The binder covered a largely acidic surface of a PqqD family protein from Rhodothermus, formed mainly by two helical stretches and the loop between them. All structures and outcomes described here were predicted by computation, and none came from an assay.

Target sequence: MARYEPDPRVNFTRFDEGEGVLLHLETKSYYTLNATGVFIWEQLEAGRRTIEALVAALLDHYEVTQEEAERQVRAFLEELEQEGLVQRQV

Starting antibody Fv: VH: EVQLVESGGGLVQPGGSLRLSCAASGFTFSGYNMNWVRQAPGKGLEWVGQIRDKLFGYTTHYAESVKGRFTISRDDSKNSLYLQMNSLKTEDTAVYYCARGRGKKSKDGGYWGQGTTVTVSS VL: DIVMTQTPLSLSVTPGQPASISCKSSQSLTYLGRYTFLNWVLQKPGQSPQRLIYEASNRLSGVPDRFSGSGSGTDFTLKISRVEAEDVGVYYCMQTLSAPTFGQGTKLEIK

In silico complex, binder last:
Amino acid sequence: MARYEPDPRVNFTRFDEGEGVLLHLETKSYYTLNATGVFIWEQLEAGRRTIEALVAALLDHYEVTQEEAERQVRAFLEELEQEGLVQRQV
Amino acid sequence: EVQLVESGGGLVQPGGSLRLSCAASGFTFSGYNMNWVRQAPGKGLEWVGQIRDKLFGYTTHYAESVKGRFTISRDDSKNSLYLQMNSLKTEDTAVYYCARGRGKKSKDGGYWGQGTTVTVSS
Amino acid sequence: DIVMTQTPLSLSVTPGQPASISCKSSQSLTYLGRYTFLNWVLQKPGQSPQRLIYEASNRLSGVPDRFSGSGSGTDFTLKISRVEAEDVGVYYCMQTLSAPTFGQGTKLEIK
Repeated sequence: MARYEPDPRVNFTRFDEGEGVLLHLETKSYYTLNATGVFIWEQLEAGRRTIEALVAALLDHYEVTQEEAERQVRAFLEELEQEGLVQRQV
Repeated sequence: EVQLVESGGGLVQPGGSLRLSCAASGFTFSGYNMNWVRQAPGKGLEWVGQIRDKLFGYTTHYAESVKGRFTISRDDSKNSLYLQMNSLKTEDTAVYYCARGRGKKSKDGGYWGQGTTVTVSS
Repeated sequence: DIVMTQTPLSLSVTPGQPASISCKSSQSLTYLGRYTFLNWVLQKPGQSPQRLIYEASNRLSGVPDRFSGSGSGTDFTLKISRVEAEDVGVYYCMQTLSAPTFGQGTKLEIK
């Protein structure tokens, strides 16, 4: 079961209307977050580090199908990993 | 009081187009996923599609039977849901209901409008 | 698409007697052993559909406690402990694991 750890050098800034941005303080990579992305990132920071835990958080918070929740989580984590904002670990 | 009122139904020929509207009141429309469900005369219920709220980026999902022909949209500032129906077929003849999702509070939900009738006939 | 199969398709009940409706899905609707994506919907004669039960067993507000849902995985049941005249209509199960699909409906009538 893969774990996704936020890179400790990432700064999260939340904006009005629930959007936000992630900035990697060393690479200067940045990634804008819509409201769903903000929710998932906050769950990662709160210690929900697996796809299953993040999907459960979406299912508990939103009316969404399991299929859609899993698709959103996987796509988000893949993008964050590609940007160096999270690391996939054992 | 939650109210959902559909309009725009009517008689249309095969190949034609029609746009349905759903006016919502009595709740915070922008916080809910919204659905279209239809019922052919004498038949059961068939889900047509969904549009999600702003938190899910207004993404849409459609039943295979309507994909590519129907488009769901919403205007949160007008508390309105829409269904654009193109390339209509006789099989699309039905009463069309708009339906609110449950939202975050799982005990409140199951609100449907009264429906609007679409008849596709030569 | 997930296929939902209801039995019986028609049910005639003497007032005051129990009724039971079965719904089977073509795949499990239970996720992580605790989320169950099964709903029951009632359409009374001449009325719009209304949801009665979510997550297999939870009644929505205003639904009488004579309605109870149960089941998990692929097998689900809606029970009415004592049928009343106002309970007539067509009952549908509906899955929301993925793109929603409905059972064929069960028409409940009073003898």

Numbering is sequential along each chain and follows no antibody scheme. Binder residues are marked VH or VL, and unmarked residues belong to the target. In the starting model, CDR-L1 lay along the helix carrying Glu52, Ala56, Leu59 and Asp60, while CDR-L3 met Gln66 and Glu67. CDR-H3 reached His61 and Glu63, and CDR-H2 covered Tyr62, Val64 and their neighbours. Each variant was compared with the parent sequence, meaning the best design up to that point.

VH R102S + VL Y31F scored far below the starting sequence. The backbone of VH Arg102, in CDR-H3, had hydrogen-bonded to Glu63, and VL Tyr31, in CDR-L1, had rested against Val55, Leu59 and Gln66. The variant could not be placed reliably on the target, and the effects of removing a positive charge and a ring hydroxyl were not separated.

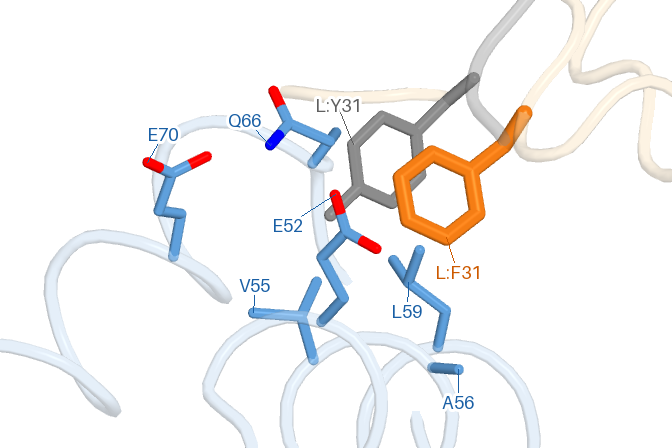
VL Y31F is overlaid on the parent pose near Val55, Leu59 and Gln66, with the old side chain gray, the new one orange and target residues blue. Only one of the repeated predictions is pictured each time, with dashes for its possible hydrogen bonds; the text follows the consensus of the predictions, so the two can differ.

VH F56V + VL Y35R + VL L97I was a much poorer predicted binder. In the parent, VH Phe56 of CDR-H2 contacted Tyr62, Val64 and Gln72, VL Tyr35 of CDR-L1 covered Ala56, Leu59 and Asp60, and VL Leu97 of CDR-L3 paired its backbone with those of Gln66 and Glu67. Losing two aromatic rings plausibly cost packing, but no dependable model of the complex emerged.

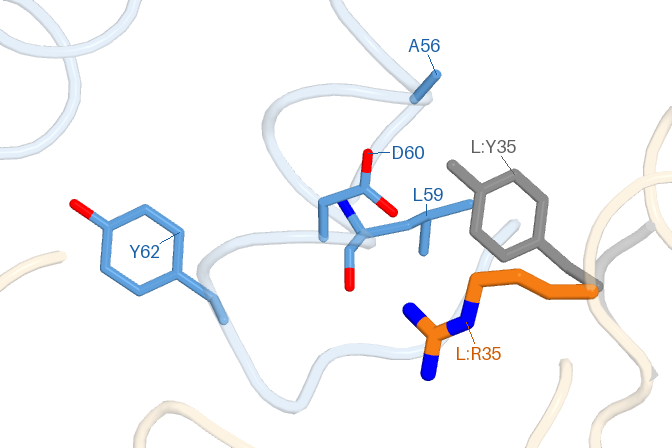
VL Y35R is overlaid on the parent pose beside Ala56, Leu59, Asp60 and Tyr62.

VL Y35I alone was predicted to be very harmful. Besides lying against the helix, the tyrosine had hydrogen-bonded to Asp60 and the Ala56 backbone. An isoleucine side chain offers neither a flat ring nor a hydroxyl, which probably explained the loss, although its own contacts remained uncertain.

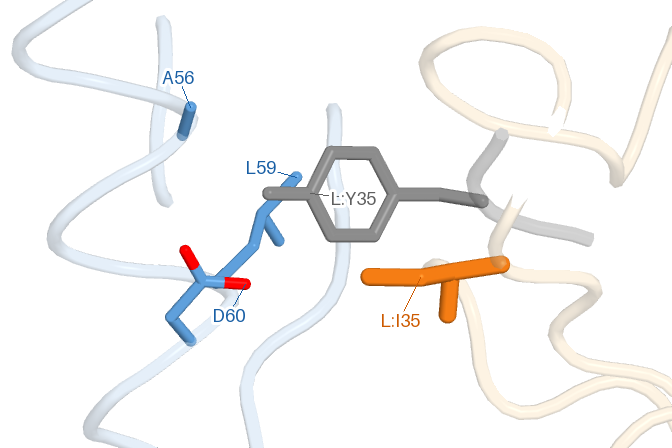
VL Y35I is overlaid on the parent pose beside Ala56, Leu59 and Asp60.

VL T96I, in CDR-L3, scored far below the parent sequence. The threonine had only grazed Thr65 and Gln66, and the variant had no well-defined binding mode, so the contacts did not explain the result.

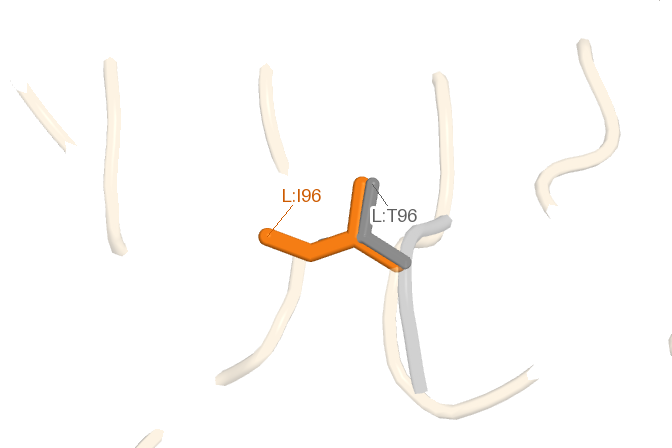
VL T96I is overlaid on the parent pose, with no target residue near enough to draw.

VH F56Y was a poorer predicted binder. The phenylalanine had sat among Tyr62, Val64 and Gln72, where an added hydroxyl may have been hard to fit or costly to bury. The variant's placement was too uncertain to confirm this.

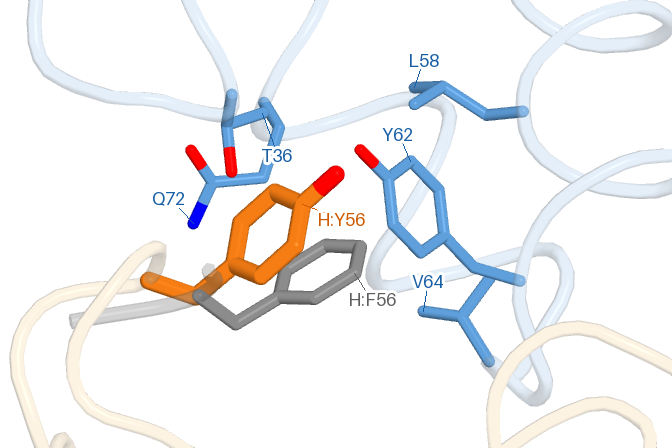
VH F56Y is overlaid on the parent pose among Thr36, Tyr62, Val64 and Gln72.

With VH K104P, in CDR-H3, predicted affinity was much lower. The lysine had leaned on His61, and the variant yielded no trustworthy pose. Proline removes a positive charge and restricts the backbone, either of which may have mattered in this version of the loop.

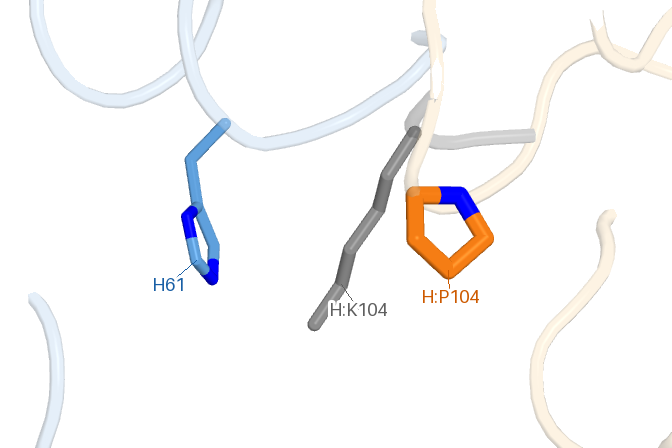
VH K104P is overlaid on the parent pose next to His61.

VH G103A + VL Y35P + VL S98I scored far below the parent sequence. The backbone of VH Gly103, in CDR-H3, had bonded to Glu63, and VL Ser98, in CDR-L3, had touched Glu67. New contacts could not be assigned. Losing VL Tyr35 was a likely contributor, given the result for VL Y35I alone.

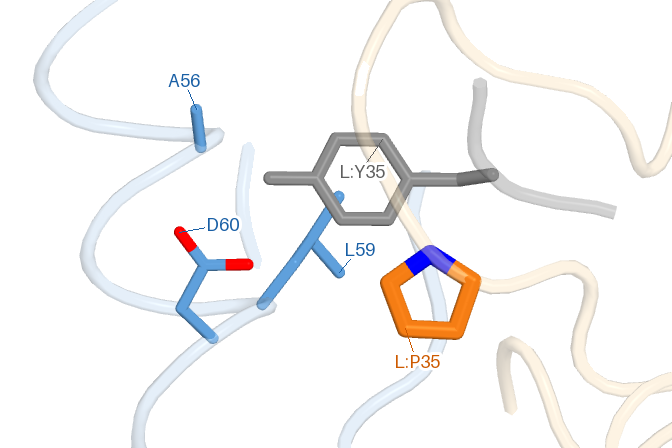
VL Y35P is overlaid on the parent pose beside Ala56, Leu59 and Asp60.

VL L97Y was a much better predicted binder and became the parent sequence. Tyrosine kept the backbone hydrogen bonds to Gln66 and Glu67 and the packing against Gln66, and added a hydrogen bond to that glutamine. Elsewhere, VL Arg34 gained a salt bridge with Asp60. A polar aromatic side chain probably suited the glutamine amide better than leucine had, although the added hydrogen bond did not persist in every later model.

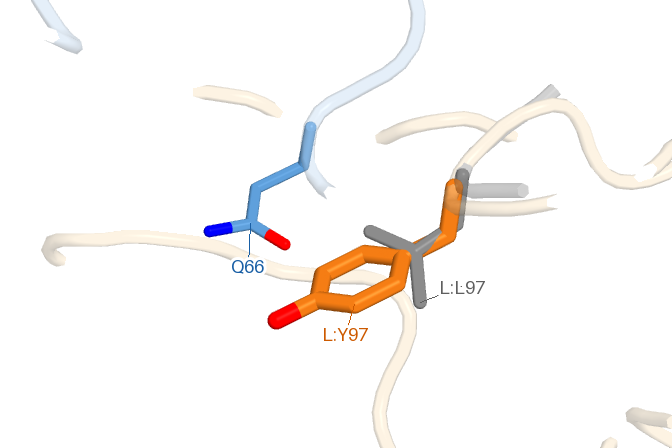
VL L97Y is shown with Gln66.

With VH G57S + VH G103L, the modelled interface improved, and both substitutions were carried forward. VH Ser57, in CDR-H2, hydrogen-bonded to Asn34, where glycine had made no lasting contact, whereas VH Leu103 gave up the backbone bond to Glu63. Nearby, VH Arg102 gained a salt bridge with Glu63, and the framework residue VH His61 bonded to Glu68. VH Arg52 abandoned its salt bridge with Glu68 and replaced VH Asn33 on the Glu63 backbone. The gain may have come from this rearrangement and could not be credited to either substitution alone.

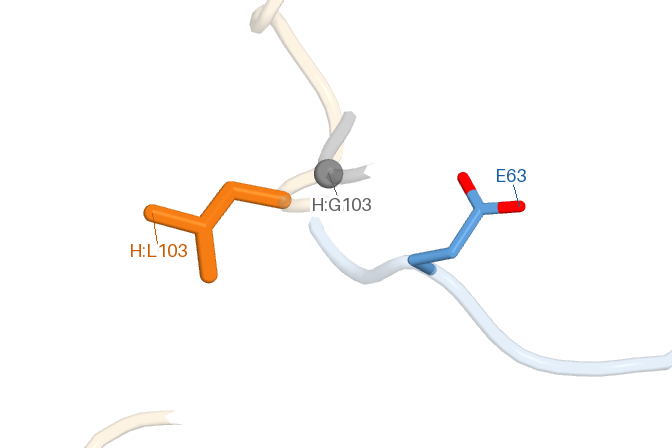
VH G103L is shown with Glu63.

VH L55D + VH K104P scored about level with the parent sequence and was not retained. In CDR-H2, VH Asp55 kept the leucine's contact with Ala35 and added Tyr62. VH Pro104 lost the hydrogen bond that lysine now made to the Leu59 backbone, but lay along Asp60 through Glu63. VH Asn33 gained hydrogen bonds to Glu63, while VH Arg102 lost its salt bridge. Proline was thus tolerated here, perhaps because the neighbouring VH Leu103 had altered the loop or because the aspartate compensated.

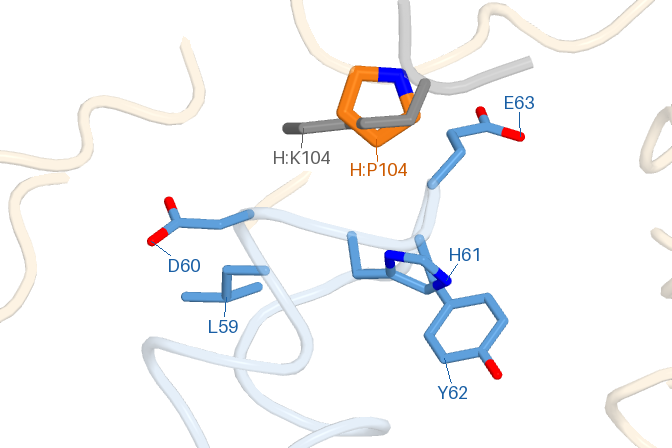
VH K104P is shown against Leu59 through Glu63.

VH R52L + VH L55E + VH S57G scored above the parent sequence and replaced it. VH Leu52 packed against Glu68 in place of the arginine's bond to the Glu63 backbone. VH Glu55 stayed on Ala35 and hydrogen-bonded to Tyr62 and, through its backbone, to Thr36. VH Phe56 also reached Thr36, and VH Lys104 formed a salt bridge with Glu63. Together these gains apparently outweighed the Asn34 bond lost on restoring VH Gly57.

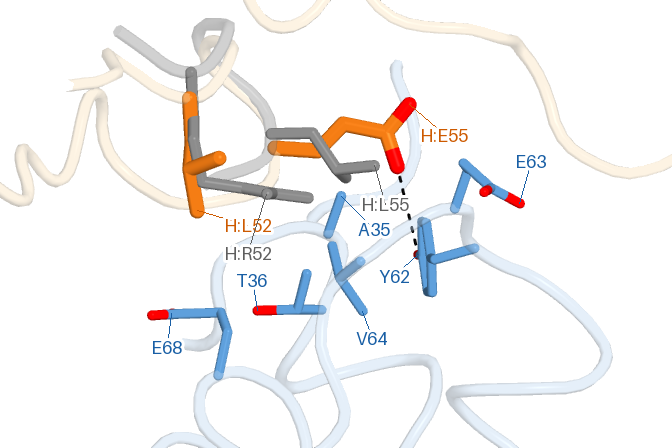
VH R52L + VH L55E is shown with Ala35, Thr36, Tyr62, Glu63 and Glu68.

With VH L52Y + VH K105N + VL Y35M, the modelled interface deteriorated sharply. VH Tyr52 touched Val64 as well as Glu68, and VH position 105, in CDR-H3, remained at the fringe of Asp60. VL Met35 preserved the tyrosine's packing partners but not its hydrogen bonds, again suggesting that nonpolar contact was insufficient there. However, the VH Lys104 salt bridge also disappeared, as did the contacts of VH Phe56 with Thr36 and VL Phe37 with Thr65, so the cause was not isolated.

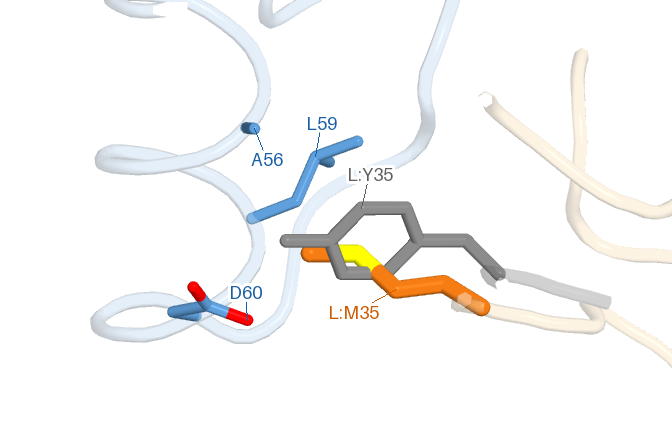
VL Y35M is shown with Ala56, Leu59 and Asp60.

VL L32F + VL S98D was a much poorer predicted binder. VL Leu32, in CDR-L1, had rested on Glu52, and VL Ser98 on Glu67. Repulsion between the new aspartate and Glu67 was a plausible cause, although the complex could not be modelled with confidence.

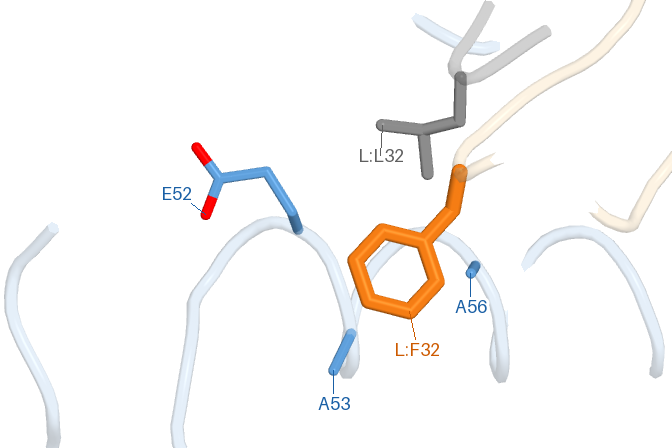
VL L32F is shown with Glu52, Ala53 and Ala56.

VL L32F alone was predicted to be harmful. Phenylalanine kept the contact with Glu52 and extended to Ala56, so the contacts gave no clear reason for the decline. The larger drop in the preceding variant suggested that VL S98D had carried a cost of its own.

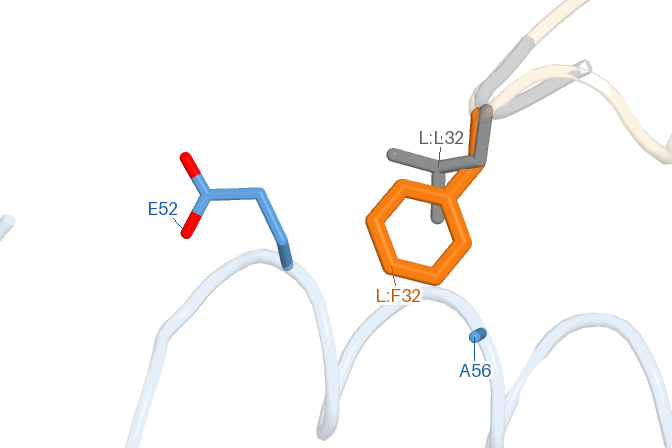
VL L32F is shown with Glu52 and Ala56.

For VH E55D + VL Y35I + VL Y97W, predicted affinity was lower. The shorter VH Asp55 lost the hydrogen bond to Tyr62, and VL Ile35 retained only the contact with Leu59, while VL Tyr31 picked up Ala56. VL Trp97 preserved the backbone pairing and hydrogen-bonded to Gln66, which made the other two substitutions the likelier causes.

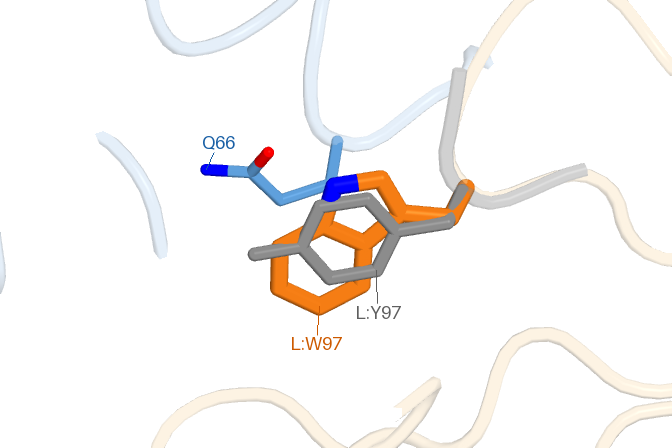
VL Y97W is shown with Gln66.

VH L52H + VH K104Y scored below the parent sequence. VH His52 only skirted Glu68, against which leucine had packed. VH Tyr104 still covered Asp60, His61 and Tyr62, but bonded to the backbone of Asp60 instead of Leu59 and could not form the salt bridge with Glu63. Looser packing and the lost charge may both have contributed.

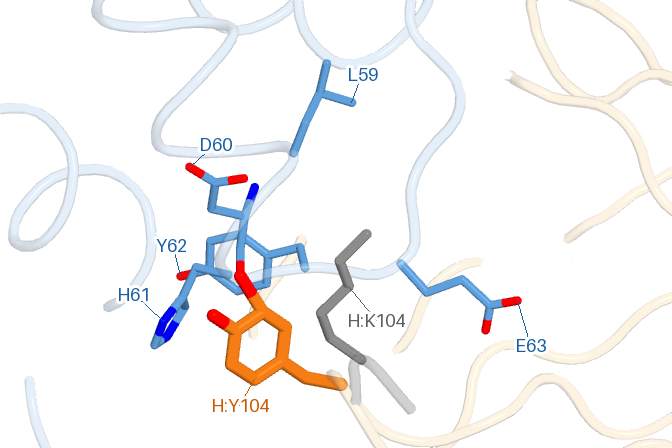
VH K104Y is shown against Leu59 through Glu63.

VH N33M, in CDR-H1, was predicted to be harmless but was not carried forward. The asparagine had made only marginal contact with Glu63 and Val64. Methionine settled against Val64 without evident benefit, suggesting a peripheral position.

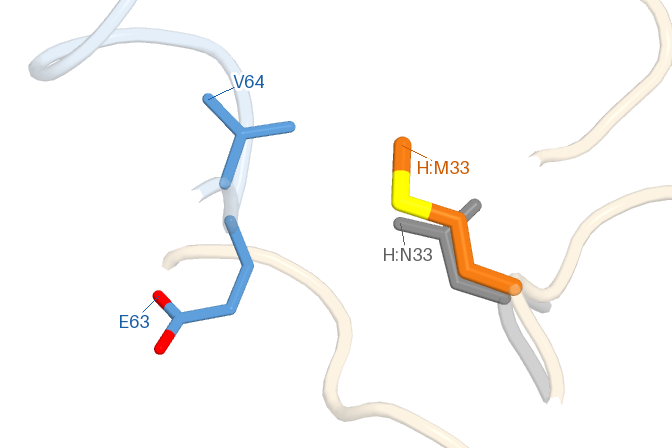
VH N33M is shown with Glu63 and Val64.

VL S98G left predicted affinity essentially unchanged, and the parent sequence was kept. Glycine largely relinquished the serine's contact with Glu67, but VL Tyr97 took up packing there, which may have offset the loss.

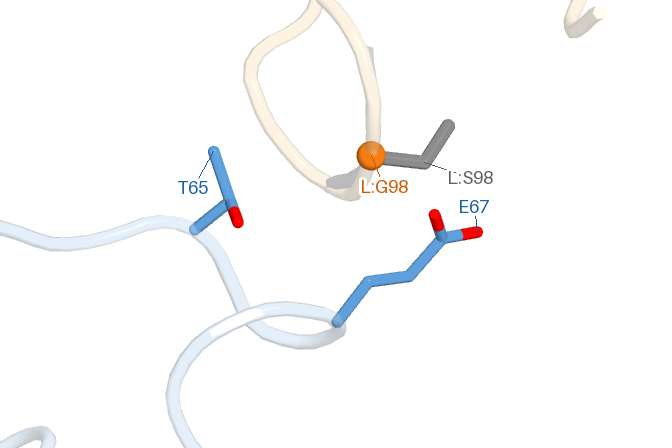
VL S98G is shown with Thr65 and Glu67.

The best design overall carried VH R52L + VH L55E + VH G103L + VL L97Y. It was a much better predicted binder than the starting sequence, and its interface was modelled with confidence.

Best design: VH: EVQLVESGGGLVQPGGSLRLSCAASGFTFSGYNMNWVRQAPGKGLEWVGQILDKEFGYTTHYAESVKGRFTISRDDSKNSLYLQMNSLKTEDTAVYYCARGRLKKSKDGGYWGQGTTVTVSS VL: DIVMTQTPLSLSVTPGQPASISCKSSQSLTYLGRYTFLNWVLQKPGQSPQRLIYEASNRLSGVPDRFSGSGSGTDFTLKISRVEAEDVGVYYCMQTYSAPTFGQGTKLEIK

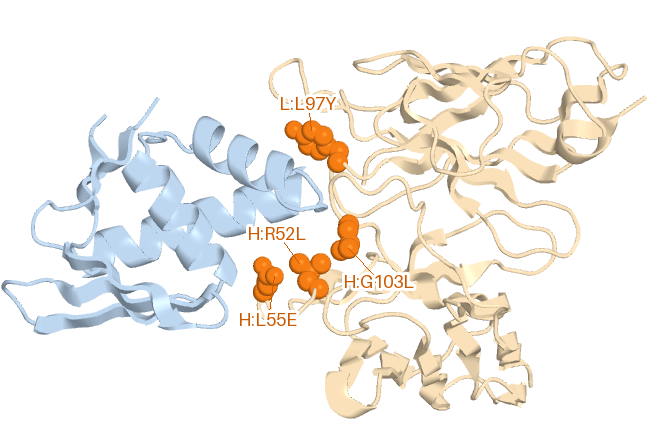
The whole final complex is shown with the target pale blue, the binder pale orange and the side chains that differ from the start as orange spheres.

Taken together, the predictions favored aromatic packing surrounded by hydrogen bonds and complementary charges. On the helix, the best-supported requirement was VL Tyr35, which combined a ring over Ala56 and Leu59 with hydrogen bonding to Asp60, alongside VL Tyr31 and VL Phe37. At Gln66, the models preferred tyrosine to leucine at VL position 97, with the backbone pairing intact. Near Tyr62 and Val64 they preferred phenylalanine to tyrosine at VH position 56. VH Leu52, VH Glu55 and VH Leu103 were favored only as parts of combinations.

Positive charge appeared useful where it met a specific partner, with VL Arg34 at Asp60 and VH Arg102 and VH Lys104 at Glu63, although VH Arg52 was replaceable. The predictions argued against replacing VL Tyr35, against VL L32F and VL T96I, and probably against an acidic side chain beside Glu67. Proline at VH position 104 was a risk that depended on the surrounding sequence.